Engineer: The target is a glutaredoxin family protein from Bacillaceae: MKEIMFYTRTQCPLCLKAKEALLIVQRDMQVSIKEIDIHSSDQLVERFGLMIPVVEYEGKVLQYGQIDPLKLQNQLK

The starting binder is a nanobody: EVQLVESGGGLVEAGGSLRLSCVASGLTVRNYILAWFRQVPGQEREFVSHIGPGDGNTYYADSVKGRFTISRDNAKNAMYLQMNELKPDDTAVYYCAAKEVIEEEGYIVPLLMFWGQGTQVTVSS

Where do they meet?

Analyst: At a largely hydrophobic site. Binder Ile33, Ala35, Phe37, Lys99 and Met113 surround target Leu50. The binder's CDR3 loop also covers target Met51 and the strand from Lys60 to Tyr64, while Tyr59 in CDR2 reaches target Leu14. Numbering is sequential along each chain, with no antibody scheme. All structures and binding effects here are computed predictions, not measurements.

Engineer: What is the verdict on mutating binder Val101 to Ile?

Analyst: Favourable; predicted binding goes up. This CDR3 residue lies against target Met51 and Tyr64 in both forms, and the extra carbon may fill the space better. Binder Lys99 also gains contact with target Met51, and binder Pro110 with target Arg47 and Phe48. This variant becomes the template, the design that further mutations build on.

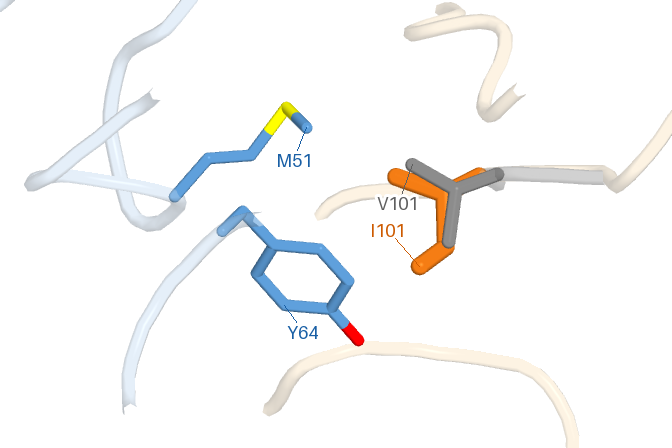
Val101 to Ile, with the old side chain gray, the new one orange, and target Met51 and Tyr64 blue. These views use one predicted model apiece and draw its polar contacts as dashes; the description keeps to bonds found in a majority of the models.

Engineer: True or false: combining Pro53 to Ser, Tyr59 to Gly, Tyr107 to Lys and Pro110 to Val would favour binding.

Analyst: False; predicted binding is far worse. In the template, binder Tyr59 touches target Pro13 and Leu14, binder Tyr107 touches target Lys60 and Leu62, and binder Pro53 grazes target Tyr64. Removing both aromatic rings and the well-packed Pro110 could cost much of the fit, but the variant has no reliable placement, and no single mutation can be blamed.

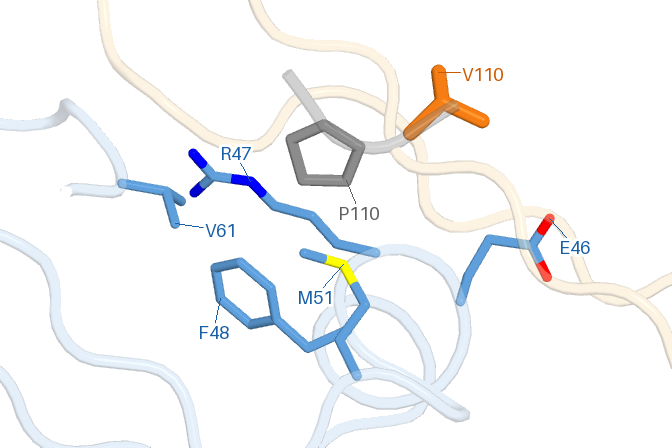
Pro110 to Val, laid onto the template's pose, with target Glu46, Arg47, Phe48, Met51 and Val61.

Engineer: Does Pro110 to Ser alone make a better or a worse binder?

Analyst: A far worse one, by prediction. This CDR3 proline nestles among target Arg47, Phe48, Met51 and Val61, and with serine no convincing complex emerges. A small polar side chain probably suits that pocket poorly, and the loop may also need proline's rigidity.

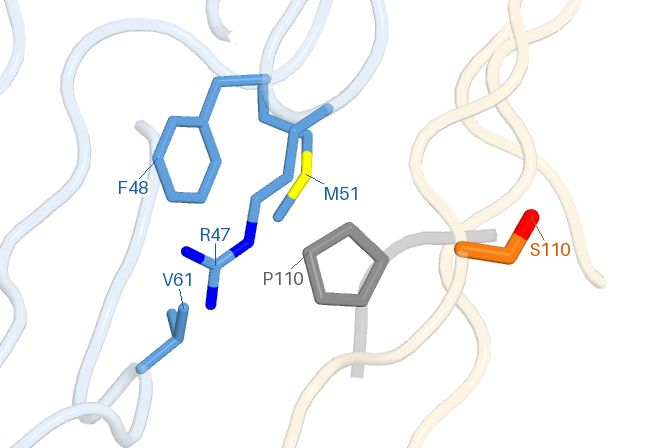
Pro110 to Ser, laid onto the template's pose, with target Arg47, Phe48, Met51 and Val61.

Engineer: Does Ile108 to Lys reduce affinity?

Analyst: Yes, predicted affinity falls steeply. Binder Ile108 makes a backbone-to-backbone hydrogen bond with target Val61 and rests against that residue, Gln63 and Tyr64. The variant's pose is uncertain. Lysine could offer the same backbone bond, so the likely trouble is exchanging a branched, strand-favouring hydrophobe for a flexible, charged chain.

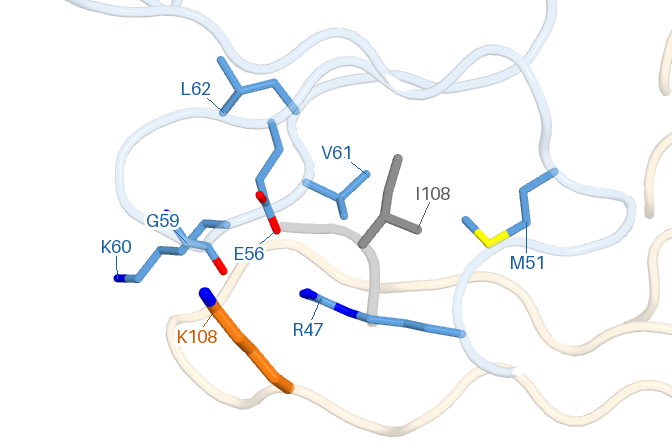
Ile108 to Lys, laid onto the template's pose, with target residues including Lys60, Val61 and Leu62.

Engineer: How does Val29 to Ile affect the bound state?

Analyst: Its computed stability is essentially unaltered. Neither side chain at this CDR1 position keeps contact with the target. Binder Met113 picks up target Glu46 without evident benefit, and the template keeps valine.

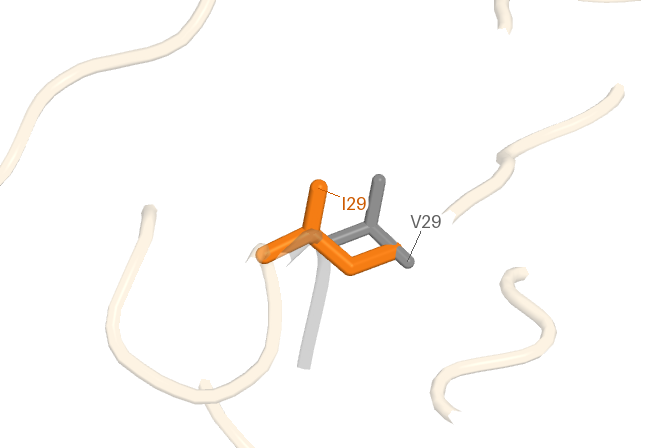
Val29 to Ile, with no target residue close enough to draw.

Engineer: Rate Tyr59 to Phe, Ile101 to Val, Tyr107 to Phe and Leu112 to Val together: helps, hurts or neutral?

Analyst: Hurts badly, according to the prediction. Both tyrosines lose their hydroxyls, position 101 gives up its earlier gain, and Leu112, which only brushes target Glu46, shrinks. The reversal at 101 plausibly contributes, but without a dependable pose, contacts cannot explain so large a fall from such conservative changes.

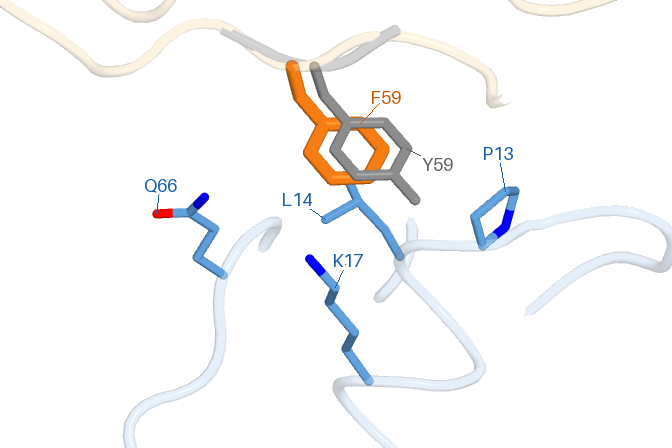
Tyr59 to Phe, with target Pro13, Leu14, Lys17 and Gln66.

Engineer: What verdict would you give Tyr59 to Leu?

Analyst: Neutral; predicted binding is flat. Leucine keeps contact with target Leu14 but loses Pro13, while binder Met113 gains target Glu46. An aromatic ring seems dispensable beside this target helix. The template retains tyrosine.

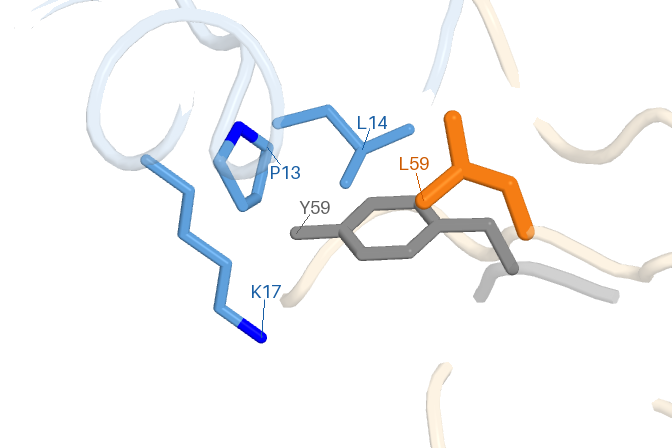
Tyr59 to Leu, with target Pro13, Leu14 and Lys17.

Engineer: True or false: combining Gly52 to Glu, Val109 to Ile, Leu112 to Gly and Met113 to Leu would favour binding.

Analyst: True, as modelled. In CDR2, Gly52 has no lasting contact, whereas glutamate lies against target Tyr64 and hydrogen-bonds to it. Binder Leu113 keeps methionine's contact with target Leu50 and trades target Gly49 for Glu46. Neither Ile109 nor Gly112 holds on to the target. Positions 52 and 113 are thus the likelier contributors, though neither is isolated here. All four mutations enter the template.

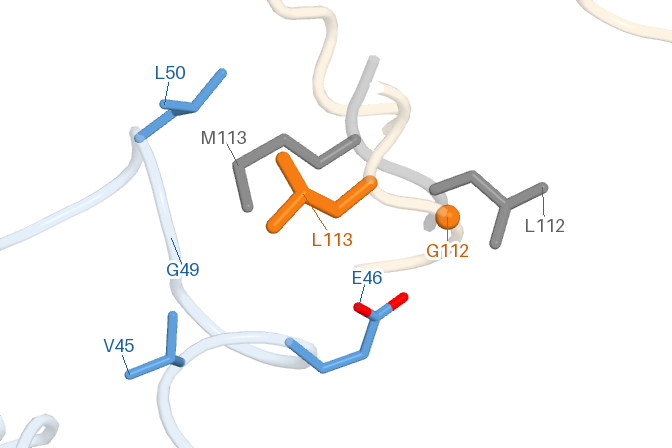
Met113 to Leu and Leu112 to Gly, with target Val45, Glu46, Gly49 and Leu50.

Engineer: Is the binder better or worse with Lys99 to Arg, Tyr107 to Val, Ile108 to Val and Pro110 to Leu?

Analyst: It is predicted to be far worse. Arginine preserves lysine's hydrogen bonds to the backbone of target Glu46 and Arg47, but each mutated position sheds a target contact: Met51, Leu62, Gln63 and Val61, respectively. Binder Glu52 also loses its hydrogen bond, and binder Ile101 leaves target Met51. New contacts, including a bond from binder His50 to the backbone of target Leu50, apparently cannot offset the looser CDR3 packing.

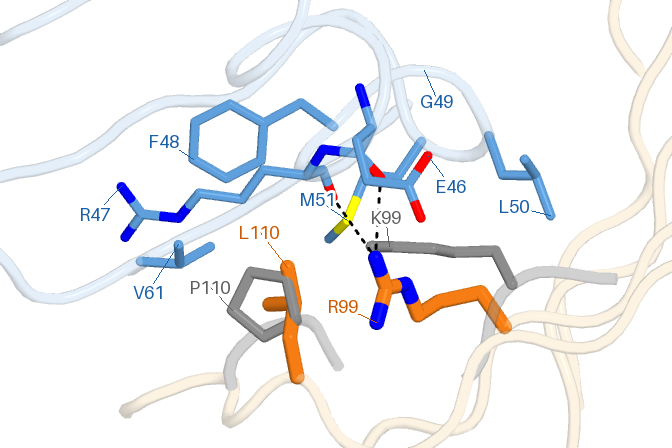
Lys99 to Arg and Pro110 to Leu, with target Glu46 through Met51 and Val61.

Engineer: Does Lys99 to Leu reduce affinity?

Analyst: Yes, computed affinity drops sharply. Leucine still touches target Leu50 and Met51, but its side chain cannot hydrogen-bond to the backbone of target Glu46 and Arg47. Lysine's amine probably anchors CDR3 at the end of that helix. Binder Glu52 also loses its bond to target Tyr64, and binder Ile101 and Pro110 lose target Met51 and Arg47, respectively.

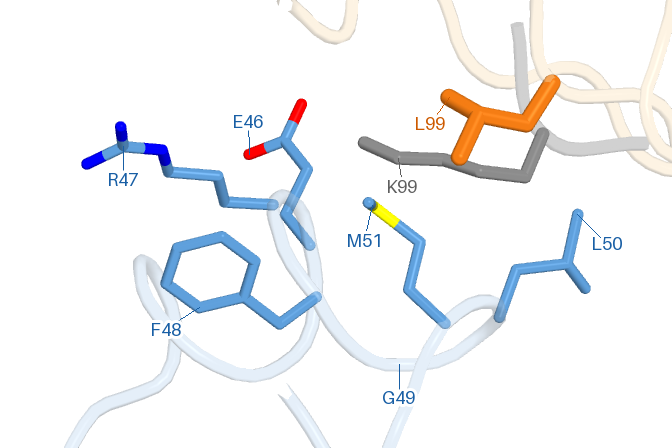
Lys99 to Leu, with target Glu46 through Met51.

Engineer: What is the impact of Asp55 to Ser on the bound state?

Analyst: It is expected to be about as stable. Neither residue at this CDR2 position engages the target steadily, which may be why the charge matters little. The template stays.

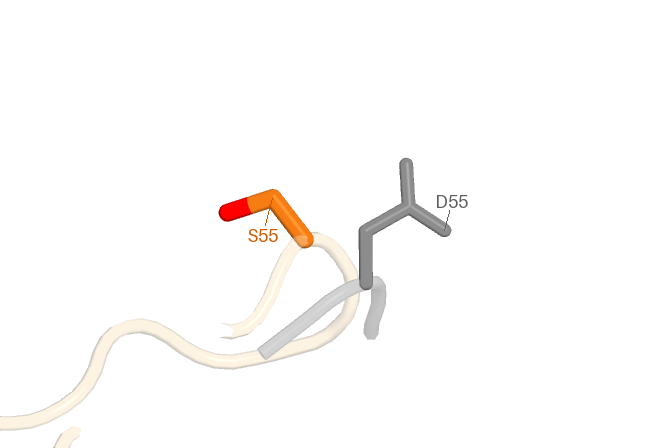
Asp55 to Ser, with no target residue close enough to draw.

Engineer: Rate the combination of Pro53 to Gly, Ile101 to Val, Ile108 to Leu and Pro110 to Leu.

Analyst: It hurts predicted binding greatly, and no trustworthy pose remains. The three CDR3 residues normally cover target Met51, Val61 and Tyr64 between them. Their replacements are still hydrophobic, suggesting that shape matters too, although glycine could also loosen CDR2.

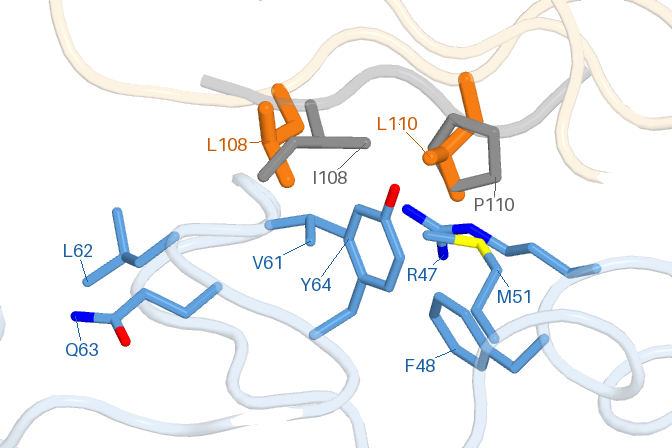
Ile108 to Leu and Pro110 to Leu, with target Arg47, Phe48, Met51 and Val61 through Tyr64.

Engineer: What is your verdict on Leu113 to Gln?

Analyst: Unfavourable; predicted binding goes down. Glutamine retains target Leu50 but loses Glu46. Binder Ala35 parts from target Leu50, and binder Glu52 loses its hydrogen bond. Binder Tyr59 gains a bond to the backbone of target Leu14, and binder Asp62 reaches target Pro13, without making up the loss. A polar amide probably fits the hydrophobic cluster less well than leucine.

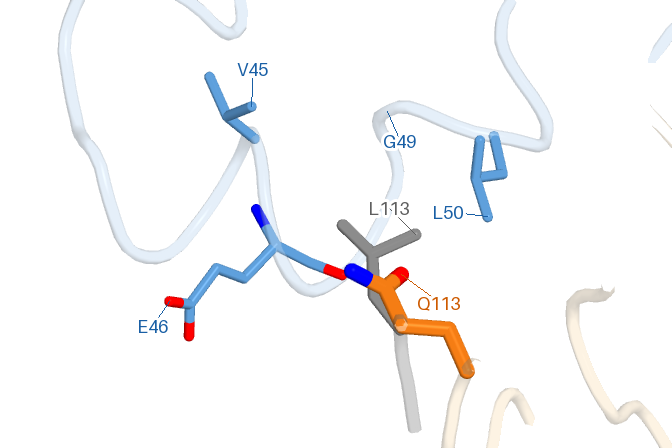
Leu113 to Gln, with target Val45, Glu46, Gly49 and Leu50.

Engineer: True or false: Asn57 to Ser would favour binding.

Analyst: False; modelled binding is about the same. This exchanges small polar residues in CDR2, with no persistent target contact before or after. It is not carried forward.

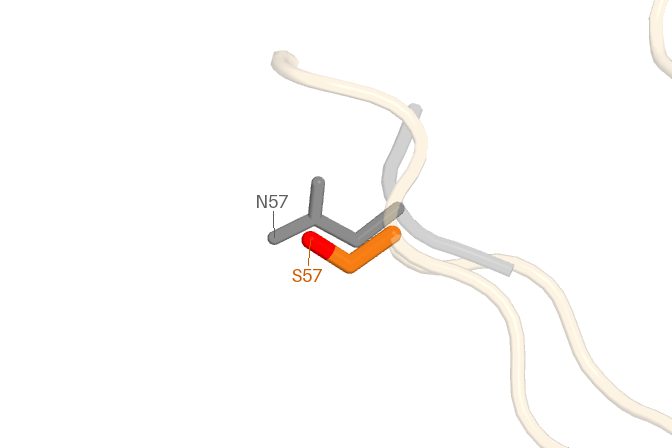
Asn57 to Ser, with no target residue close enough to draw.

Engineer: Do Ile33 to Val, Glu52 to Gln, Tyr59 to Glu and Tyr107 to Trp make a better or a worse binder?

Analyst: A much worse binder, as computed. Position 33 in CDR1 exchanges target Met51 and Tyr64 for Leu50. Binder Gln52 touches target Tyr64 without the hydrogen bond, and binder Trp107, though larger, keeps target Lys60 and loses Leu62. Binder Glu59 gains a salt bridge to target Arg9 while still touching Leu14, but the losses appear to outweigh it.

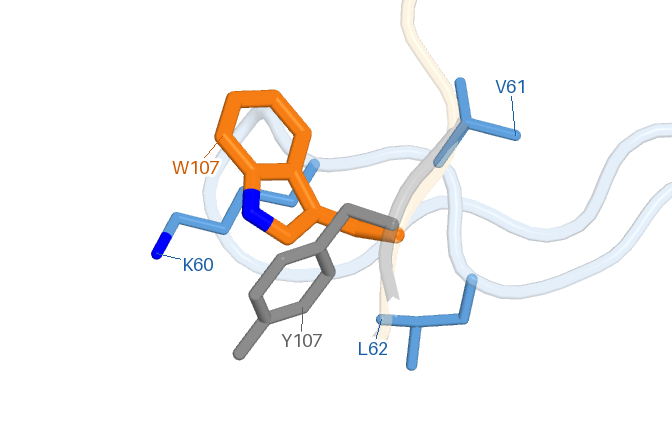
Tyr107 to Trp, with target Lys60, Val61 and Leu62.

Engineer: Does the set Tyr59 to Val, Ala98 to Trp, Ile101 to Tyr and Pro110 to Gln reduce affinity?

Analyst: Yes, a large decrease is predicted, with no well-defined complex. Binder Ala98 only skims target Leu50, and large rings there and at 101 might crowd the site. Glutamine also puts a polar group in proline's pocket. Their separate effects are unknown.

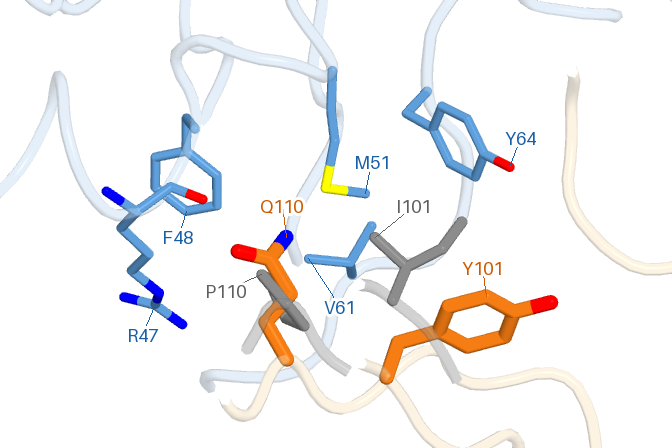
Pro110 to Gln and Ile101 to Tyr, with target Arg47, Phe48, Met51, Val61 and Tyr64.

Engineer: How would you characterise the bound state with Tyr59 to Val, Ala97 to Leu, Lys99 to Leu and Gly106 to Ser?

Analyst: Strongly destabilised in the prediction, with the placement unresolved. Lys99 to Leu is very costly alone and may be explanation enough. Binder Ala97 already touches target Leu50, so leucine could be too bulky there, while binder Gly106 hardly reaches target Gln75.

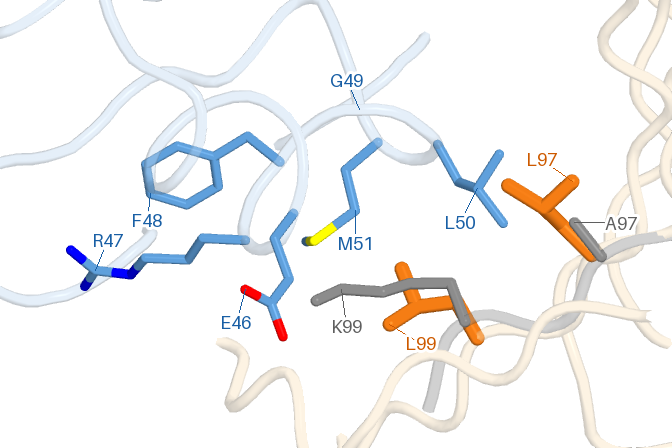
Lys99 to Leu and Ala97 to Leu, with target Glu46 through Met51.

Engineer: Rate Val29 to Ile, Glu52 to Asn, Glu105 to Gly and Leu113 to Gln together.

Analyst: They hurt predicted binding. The shorter Asn52 only grazes target Tyr64 and lacks the hydrogen bond, while Gln113 again loses target Glu46. Binder Ala35 loses target Leu50, and binder Pro110 loses target Phe48 and Val61. Positions 29 and 105 have no stable contact either way. Since Leu113 to Gln hurts alone, the cost at 52 is uncertain.

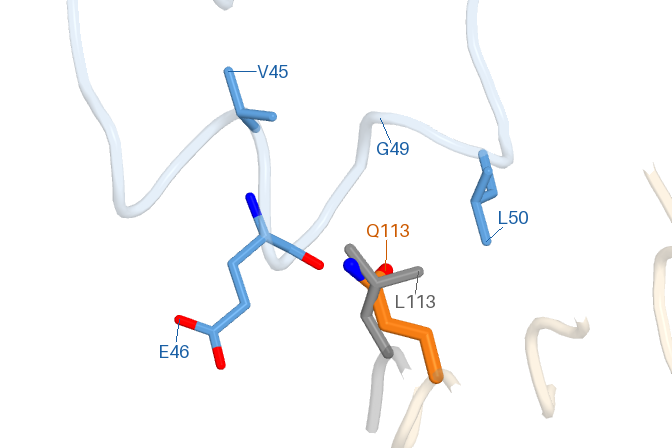
Leu113 to Gln, with target Val45, Glu46, Gly49 and Leu50.

Engineer: Which design comes out best overall?

Analyst: The template carrying Gly52 to Glu, Val101 to Ile, Val109 to Ile, Leu112 to Gly and Met113 to Leu. Its predicted binding is far better than the starting binder's, with moderate confidence in the interface. Its sequence is: EVQLVESGGGLVEAGGSLRLSCVASGLTVRNYILAWFRQVPGQEREFVSHIEPGDGNTYYADSVKGRFTISRDNAKNAMYLQMNELKPDDTAVYYCAAKEIIEEEGYIIPLGLFWGQGTQVTVSS

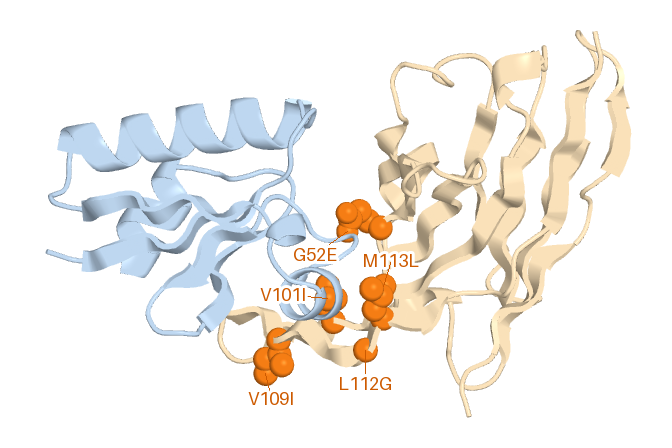
The whole final complex, with the target pale blue, the binder pale orange and side chains that differ from the start as orange spheres.

Engineer: What does this target want from a binder?

Analyst: The predictions favour closely fitted hydrophobic residues in CDR3: Ile101 against target Met51 and Tyr64, Ile108 paired with the target strand at Val61, and Pro110 beside target Phe48. Around target Leu50 they favour leucine over glutamine at 113, alongside binder Ala35, Phe37 and Ala97. Position 99 appears to need a long hydrogen-bond donor, like lysine, to reach the backbone of target Glu46 and Arg47.

Binder Ile33, Glu52 and Tyr107 also look worth keeping, though that evidence comes only from combined mutations. Position 59 accepts leucine, and the single changes at 29, 55 and 57 matter little. The predictions argue against putting polar or charged side chains at 108, 110 or 113, removing the donor at 99, or giving up central packing for new contacts at the rim.